# Substitutions in an antibody Fv modelled against an MmcQ/YjbR family protein

The target was a bacterial MmcQ/YjbR family DNA-binding protein.

Target sequence: MRGAGGMDMEGAAKLALALPEVLGGVGETGYANFDVGGKAMAWSYLARPDPKAARVLVPGVLAVRCAKETKAMLLEAAPERFFTDDHYRTYPAVLVRLEAIEAEELDGLLRGAWKTVAPTAVKKRHPHL

Starting Fv, with heavy (H:) and light (L:) chains each numbered sequentially: VH: QVQLKQSGAELMKPGASVKISCKATGYTFTDYEMEWVKQRPGHGLEWIGEILPKEGVGNYNEKFKGKATLTADTSSNTAYMQLSSLTSEDSAVYYCARGPPGGGDFALSFAFAFWGQGTSVTVSS VL: DIQLTQSPASLSASVGETVTITCRASGNINGFLAWYQQKQGKSPQLLVYNAKRLADGVPSRFSGSGSGTQYSLKINSLQPEDFGNYYCQHDITFPYTFGGGTKLELK

Predicted starting complex, target first:
């Protein structure tokens, strides 16, 4: 039963769009994209399980921008909700299984992503975040 | 800085085969897919296919299956395209381009970010 | 296969003007659309990816927009170096395809 109180992409979108000056949403095909100042802070995961085919949207997975050190700690501490693959191996973003993460933890990660990618001018407009 | 340097122009006879090279520098060759594009006047730009250098896998536009063969040599950071059974329809400029990342930059760089200078292939009678 | 239809096929504009080029997809490409500039005798150069994100080094007078099947490239305050050909391209599924191109001529 534990882990059943996770999230979906609509819930993730609510958290992301509540952050200052974040733009984006979930498209008709389920692809999510969230930017601040024209820079991506979180987006849907496109996997390539078959190298002979184009990438495929994986429902319920959100990529979230984070520092590589933070990514490494999350992957070790909570592999049931955080993962990576060869495509993301060296990129500073972690893949999040939304059904396994609580809203408060995802909100914290999204706030971290915002602080990482938001332009200086945007951060100056929102100094308490 | 990323550079893709292609081999020089080719003048070929009908029925022959030609192999075009694309040498990559300035990035980790195996982190990105390599795309190939054909450009003829009046026919615009056509995607031929891609090679995934890490996996050694080629994916082809159905239109070019049997015409093009894509390979990569990770020891020399060079991608190759061989065109077989050349006809006048194969006269074109051919580009290599760095495509979506296999393991580096991802959703942010799905486009063809860097292009080679092009290789002109002319098939004469 | 998803086909891309660009319009207009050509246009002329003066330095300082603002122009818009459109790209219509025959199926939903979910924002997986790029814009390229190709000057005479040169290879294409990426301007915009993911419909709206500027490639490194591209001037902010360029902007992309759109969703679903309808996309646009806007060039504010045209400069002499902006003339050439413009192509849209999708990469949501195989085969990747390009629009037919738009020739931008400066007066």
């Amino acid at each position: 039963m534990r882990g059943a109180g996770g999230m979906d992409m609509e819930g993730a979108a609510k958290l992301a769009l509540a952050l200052p000056e974040v733009l984006g949403g979930v498209g008709e095909t389920g692809y999510a994209n969230f930017d601040v100042g024209g820079k991506a802070m979180a987006w849907s995961y496109l996997a390539r399980p078959d190298p002979k085919a184009a990438r495929v949207l994986v429902p319920g997975v959100l990529a979230v921008r984070c520092a590589k050190e933070t990514k490494a700690m999350l992957l070790e501490a909570a592999p049931e909700r955080f993962f990576t693959d060869d495509h993301y191996r060296t990129y500073p973003a972690v893949l999040v299984r939304l059904e396994a993460i609580e809203a408060e933890e995802l909100d914290g990660l999204l706030r971290g992503a915002w602080k990482t990618v938001a332009p200086t001018a945007v951060k100056k407009r929102h100094p308490h975040l | 800085q990323v550079q893709l340097k292609q081999s020089g122009a080719e003048l070929m006879k009908p029925g022959a085969s030609v192999k075009i090279s694309c040498k990559a520098t300035g990035y980790t060759f195996t982190d990105y897919e390599m795309e190939w594009v054909k450009q003829r006047p009046g026919h615009g730009l056509e995607w031929i296919g891609e090679i995934l250098p890490k996996e050694g896998v080629g994916n082809y536009n159905e239109k070019f299956k049997g015409k093009a063969t894509l390979t990569a040599d990770t020891s020399s950071n060079t991608a190759y395209m061989q065109l077989s059974s050349l006809t006048s329809e194969d006269s074109a400029v051919y580009y290599c381009a760095r495509g979506p990342p296999g393991g580096g930059d991802f959703a942010l760089s799905f486009a063809f970010a860097f292009w080679g200078q092009g290789t002109s292939v002319t098939v004469s009678s | 296969d998803i086909q891309l239809t660009q319009s207009p096929a050509s246009l002329s504009a003066s330095v300082g003007e603002t122009v818009t080029i459109t790209c219509r997809a025959s199926g939903n490409i979910n924002g997986f659309l790029a814009w390229y500039q190709q000057k005479q005798g040169k290879s294409p150069q990426l301007l915009v990816y993911n419909a709206k994100r500027l490639a490194d080094g591209v001037p902010s007078r360029f902007s992309g927009s759109g969703s679903g099947t309808q996309y646009s490239l806007k060039i504010n305050s045209l400069q002499p170096e902006d003339f050439g050909n413009y192509y849209c391209q999708h990469d949501i599924t195989f085969p990747y395809t390009f629009g037919g191109g738009t020739k931008l001529e400066l007066k």

All structures and outcomes were inferred from computational predictions, and none was measured.

## CDR-H2 and the surrounding loops

Trial 1 made the substitution H:N59E in CDR-H2. The starting design, the initial running best, had no reliable placement on the target, so H:Asn59 had no assignable partner. The variant underperformed in silico and was also poorly placed, leaving the cost of the added charge unexplained.

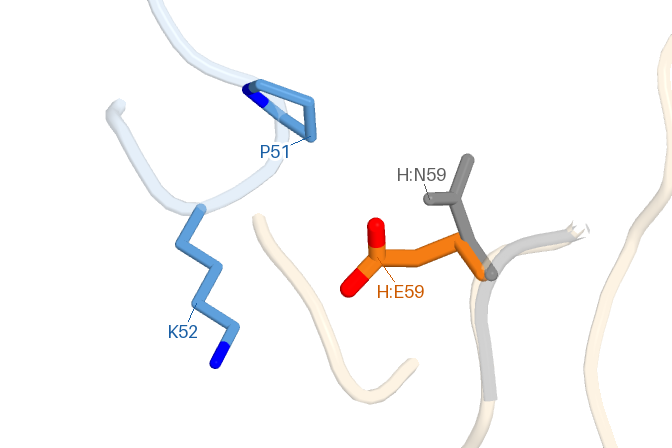
H:N59E near target Pro51 and Lys52, with the old binder overlaid on the new pose (old side chain gray, new orange, target residues blue). Only one of the repeated predictions is pictured each time, with dashes for its possible hydrogen bonds; only those that persist from model to model count as bonds in the text.

In trial 2, H:V57R replaced a small hydrophobic residue of the same loop with a long, positively charged one. The modelled interaction got weaker, and the binding mode stayed uncertain.

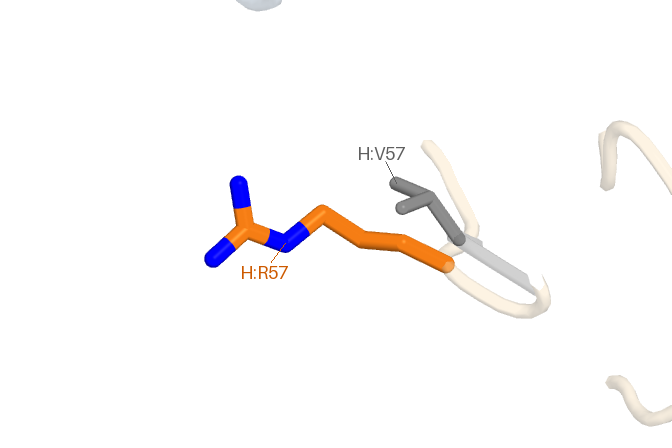
H:V57R, with the old binder overlaid on the new pose and no target residue near enough to draw.

Trial 3 added a hydroxyl to an aromatic ring in CDR-L3 through L:F94Y. This was predicted to be harmless, but it brought no gain or settled pose, and L:Phe94 was retained.

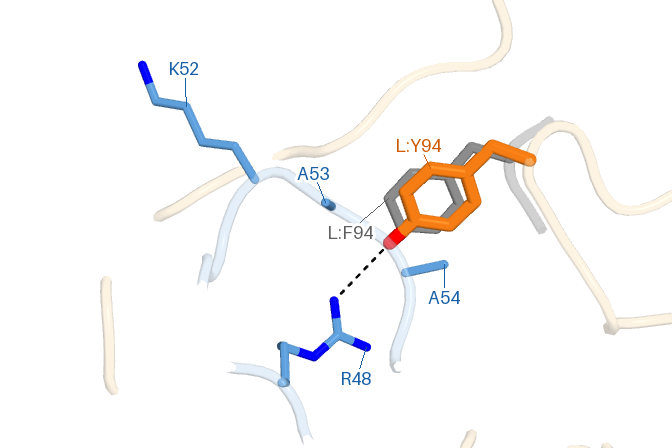
L:F94Y beside target Arg48, Lys52, Ala53 and Ala54.

Trial 4 combined H:N59G, H:G103S and L:F94S, removing a side chain in CDR-H2, adding a small one in CDR-H3 and giving up the CDR-L3 ring. The set was predicted to be harmful. Without a dependable pose, no member could be singled out.

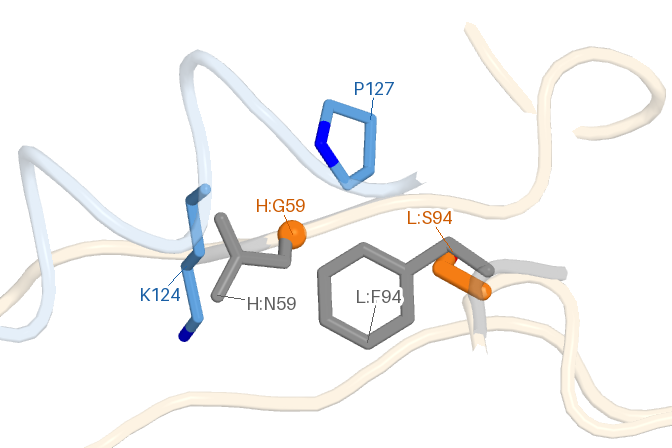
L:F94S and H:N59G with target Lys124 and Pro127, the old binder overlaid on the new pose.

Trial 5 reversed a CDR-H2 charge with H:K54E. The variant underperformed the running best in silico, and its placement was too doubtful to suggest why.

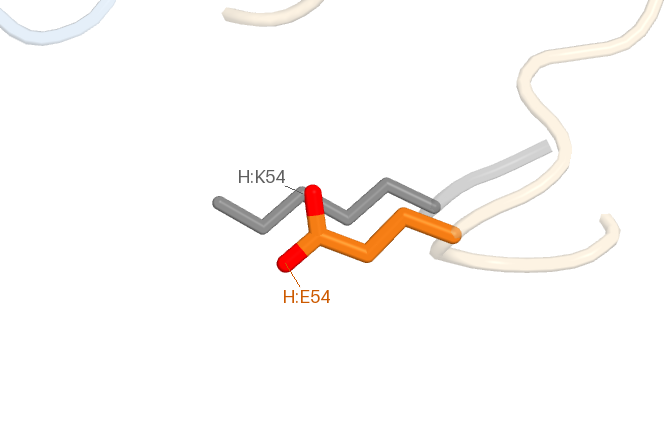
H:K54E, with the old binder overlaid on the new pose and no target residue within drawing range.

Trial 6 introduced H:L52R, H:N59G and L:N30L, none at a position with established contacts. Together they weakened the modelled interaction, and the complex remained ill defined.

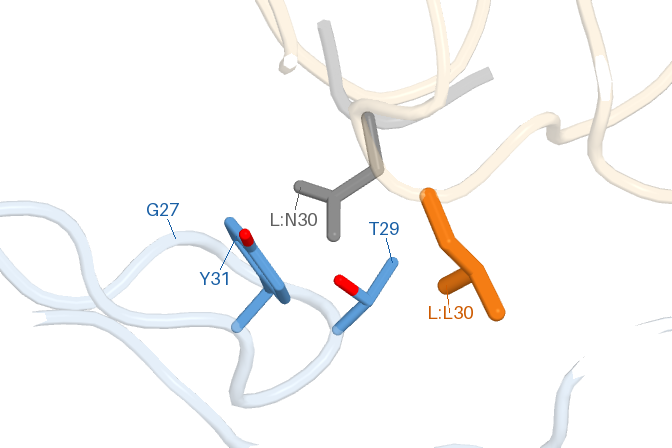
L:N30L near target Gly27, Thr29 and Tyr31.

In trial 7, H:L52F exchanged a branched hydrophobic side chain for a larger aromatic one. It was predicted to be damaging, again without interpretable contacts, and the starting design remained the running best.

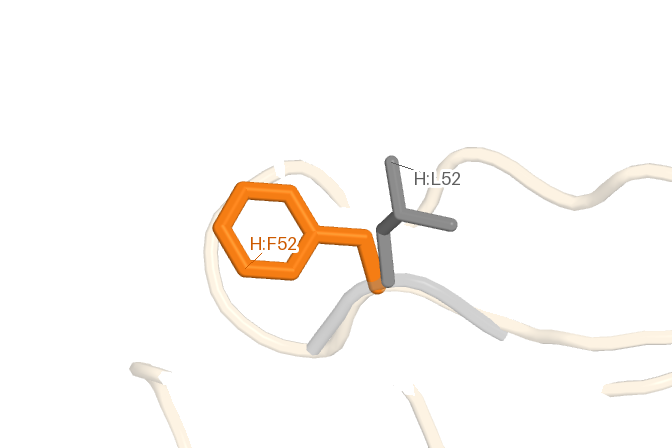
H:L52F, with the old binder overlaid on the new pose and no target residue close enough to show.

## CDR-H1 and CDR-H3

Trial 8 paired H:D31T in CDR-H1 with H:A107P in CDR-H3, where neither original residue had a known partner. The pair outperformed the start in silico and was carried forward. A defined pose emerged, with H:Pro107 resting against target Trp43 and Tyr88, and H:Thr31 grazing target Asp86, His87 and Arg89. Proline may have stiffened the long loop while offering a nonpolar ring to the aromatic patch, and threonine may have relieved repulsion from target Asp86. Their contributions were not separated.

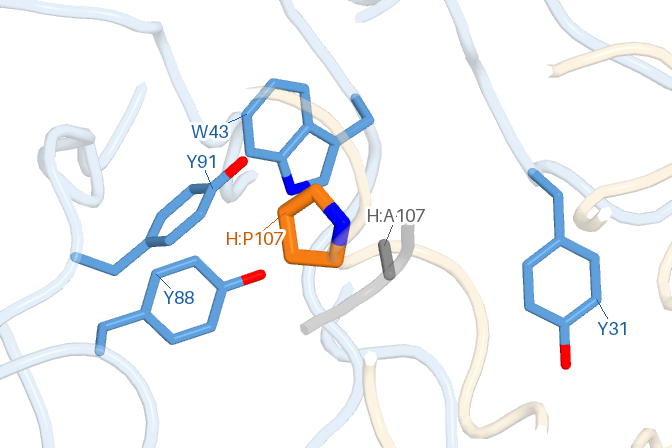
H:A107P among target Tyr31, Trp43, Tyr88 and Tyr91.

Trial 9 made H:G99I at the base of CDR-H3, where the glycine had no consistent contact with the target. The modelled interaction got much stronger, and this variant became the running best. Yet H:Ile99 only brushed target Arg55 and His87. Elsewhere, H:Glu55 gained packing against target Pro51, while H:Glu33, H:Pro100 and H:Phe106 lost packing against target Arg48, His87 and Tyr91, respectively. These contacts hardly explained so large a gain; a β-branched residue may have restricted the loop to a more suitable shape.

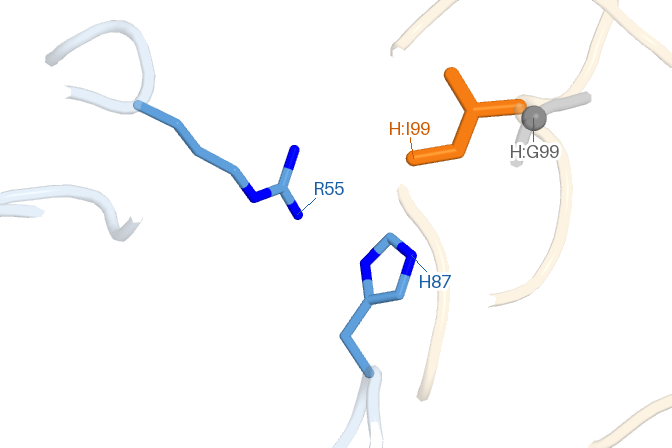
H:G99I next to target Arg55 and His87.

Trial 10 applied H:E33Y to a CDR-H1 glutamate that formed salt bridges with target Arg48 and Arg55. The substitution was predicted to be severely damaging. H:Tyr33 packed against and hydrogen-bonded to target Arg48 and Pro51, the latter through its backbone, but the pose shifted. H:Leu52 lost its packing against those same residues, while L:Asp91 took up target Arg55. A bulky neutral ring was probably a poor replacement for a carboxylate between the arginines, despite its new contacts.

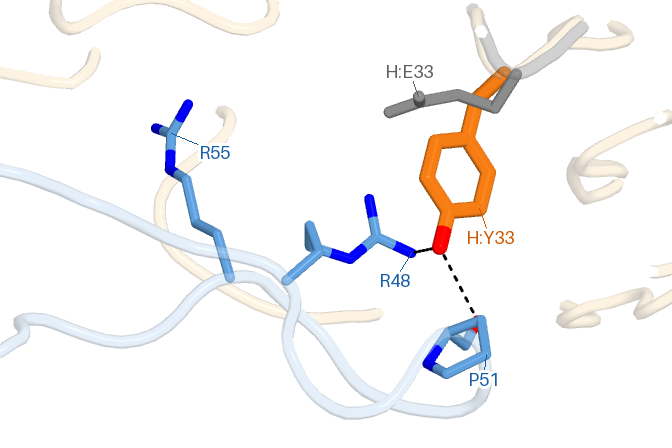
H:E33Y with target Arg48, Pro51 and Arg55.

## The CDR-H3 tip and the light-chain loops

Trial 11 combined H:G104H, H:D105S and L:I92V. H:Gly104 had no persistent partner, H:Asp105 lightly touched target Tyr91, and L:Ile92 skimmed target Arg55. The variant underperformed in silico. H:His104 made only glancing contact with target Tyr91, neither H:Ser105 nor L:Val92 engaged the target steadily, and L:Asn30 lost its hydrogen bond to target Thr29. Small losses with little compensation may have added up.

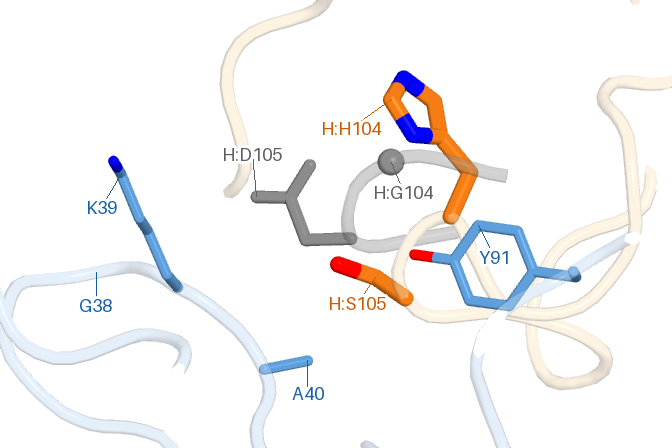
H:D105S and H:G104H near target Gly38, Lys39, Ala40 and Tyr91.

Trial 12 brought together H:G103N, H:P107G and L:T93I. Beforehand, H:Gly103 lacked a regular contact, H:Pro107 lay against target Trp43, and L:Thr93 just reached target Ala54. The modelled interaction weakened. H:Gly107 scarcely met target Trp43 and L:Ile93 had no stable partner. H:Asn103 did pack against target Tyr88, H:Leu108 gained target Tyr31 and Leu46, and the H:Asp105 backbone hydrogen-bonded to target Tyr91. Losing proline's rigidity and packing may have outweighed these additions, although that change was not isolated.

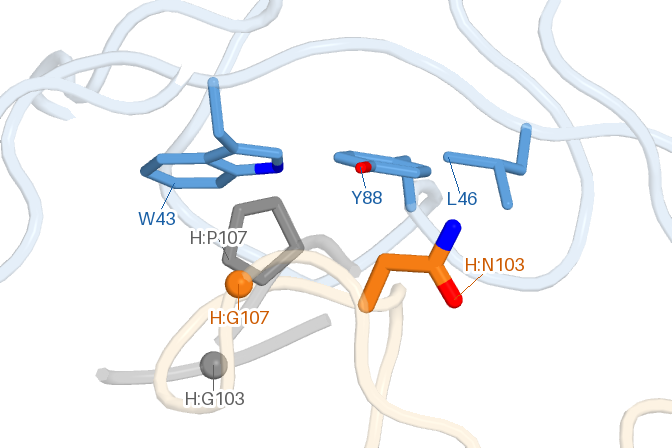
H:G103N and H:P107G with target Trp43, Leu46 and Tyr88, the old binder overlaid on the new pose.

Trial 13 altered the loop tip with H:G104A, H:D105E and H:P107D. The glycine had been free of steady contacts, the aspartate at the edge of target Tyr91, and the proline against target Trp43. This combination was predicted to be very harmful. H:Ala104 packed against target Arg65 and made a backbone hydrogen bond to target Tyr91, but H:Glu105 found no lasting partner, and H:Asp107 left target Trp43 and only grazed target Ala40. A charge at a site suited to nonpolar packing was a plausible cause, though the accompanying substitutions could have contributed.

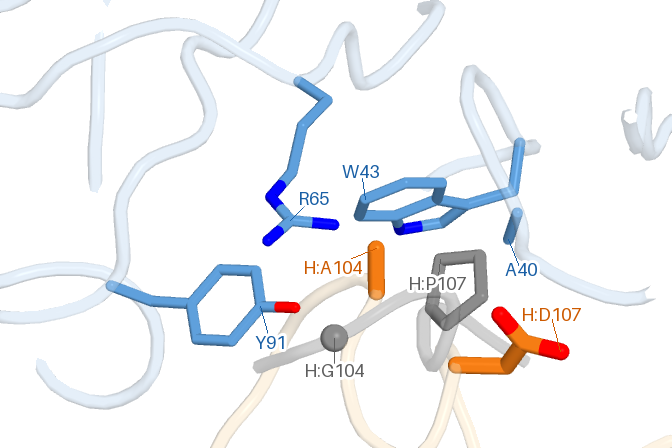
H:G104A and H:P107D with target Ala40, Trp43, Arg65 and Tyr91, the old binder overlaid on the new pose.

Trial 14 introduced tyrosines through H:F106Y, L:R53Y and L:D91Y. H:Phe106 had made marginal contact with target Trp43, L:Arg53 a salt bridge with target Asp35, and L:Asp91 no sustained contact. The set was predicted to be advantageous and entered the running best. L:Tyr53 hydrogen-bonded to target Asn33 and Asp35 and packed against target Asp35 and Ala40. H:Tyr106 made a backbone hydrogen bond to target Tyr91, whereas L:Tyr91 stayed disengaged. H:Asp105 gained packing and a salt bridge with target Lys39, plus a backbone-to-backbone hydrogen bond with target Ala40. Tyrosine's ring and hydroxyl may have suited this partly polar strand surface and helped seat CDR-H3 beside it, but no single substitution could be credited.

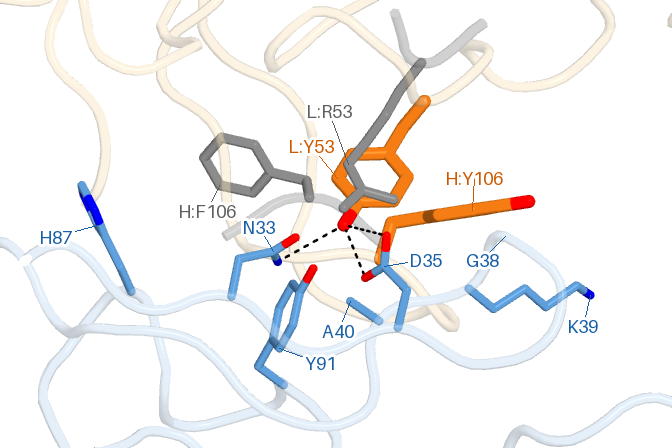
L:R53Y and H:F106Y with target Asn33, Asp35, Gly38, Lys39, Ala40, His87 and Tyr91.

Trial 15 made H:P107A, L:N30D and L:Y53R. H:Pro107 had packed against target Ala40 and Trp43, with a backbone hydrogen bond to target Tyr91. L:Asn30 had engaged target Thr29, and L:Tyr53 target Asn33, Asp35 and Ala40. The variant underperformed by a wide margin in silico. L:Asp30 preserved the contacts with target Thr29, but H:Ala107 kept only target Trp43 and L:Arg53 only target Asp35, now as a salt bridge. H:Asp105 lost its packing against target Lys39, its backbone pairing with target Ala40 and a salt bridge with target Arg65. New contacts from H:Thr31, H:Gly104 and H:Asp105, to target His87, Tyr91 and the Ala40 backbone respectively, did not compensate. The reversions probably loosened the fit around target Ala40, although an effect of the new light-chain charge could not be excluded.

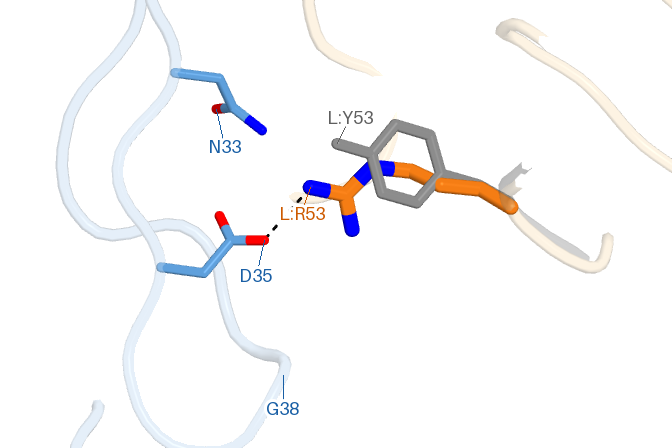
L:Y53R near target Asn33, Asp35 and Gly38, with the old binder overlaid on the new pose.

In trial 16, H:G103S was made alone, at a glycine that lightly touched target Tyr91 and Pro92. It was predicted to be tolerated, with no gain, and was not carried forward. The serine kept the same faint contacts, while H:Phe110 lost packing against target Leu46. This peripheral position appeared to have room for a small side chain but little use for it.

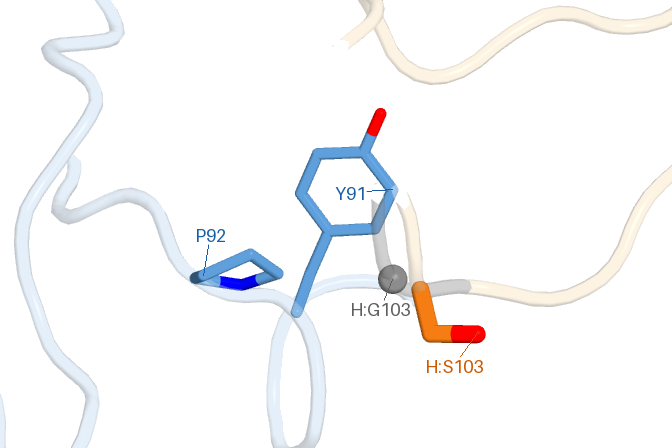
H:G103S beside target Tyr91 and Pro92.

## The interface as a whole

The best design overall came from trial 14 and carried H:D31T, H:G99I, H:F106Y, H:A107P, L:R53Y and L:D91Y. It greatly outperformed the start in silico, and its interface was predicted with confidence.

Final sequence: VH: QVQLKQSGAELMKPGASVKISCKATGYTFTTYEMEWVKQRPGHGLEWIGEILPKEGVGNYNEKFKGKATLTADTSSNTAYMQLSSLTSEDSAVYYCARIPPGGGDYPLSFAFAFWGQGTSVTVSS VL: DIQLTQSPASLSASVGETVTITCRASGNINGFLAWYQQKQGKSPQLLVYNAKYLADGVPSRFSGSGSGTQYSLKINSLQPEDFGNYYCQHYITFPYTFGGGTKLELK

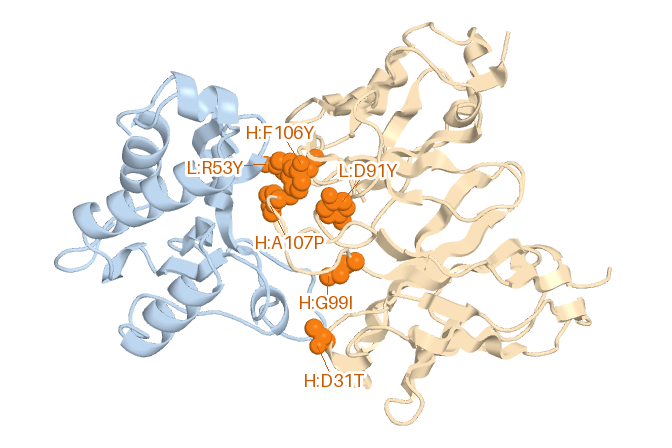
The final complex, with the target pale blue, the binder pale orange and side chains that differ from the start as orange spheres.

The predictions favored a conformationally restrained CDR-H3 against the target's aromatic patch. H:Ile99, the only single substitution that helped, appeared to act indirectly. Compact, nonpolar H:Pro107 covered target Ala40 and Trp43, H:Leu108 met target His87, Tyr88 and Tyr91, and H:Phe110 met target Leu46 and Arg55. The backbone from H:Tyr106 to H:Leu108 hydrogen-bonded to target Tyr91.

Around this patch, the models favored complementary charges: H:Glu33 against target Arg48 and Arg55, H:Glu50 against Arg48, H:Asp105 against Lys39 and Arg65, and H:Lys54 against Asp86. At target Asn33 and Asp35, the preferred design offered L:Lys52 alongside L:Tyr53, which could both pack and hydrogen-bond. Hydrophobic residues lined the edges, with H:Leu52 and H:Val57 at target Pro51, L:Phe94 at target Ala53 and Ala54, and L:Phe32 at target Tyr31 and Leu46.

The clearest change to avoid was replacing the H:Glu33 carboxylate with a bulky neutral ring. Variants that replaced H:Pro107 or H:Asp105 in the docked designs, or restored L:Arg53, also fared worse, though always alongside other substitutions. The predictions likewise favored leaving CDR-H2 intact, but that evidence came from designs whose placement was uncertain.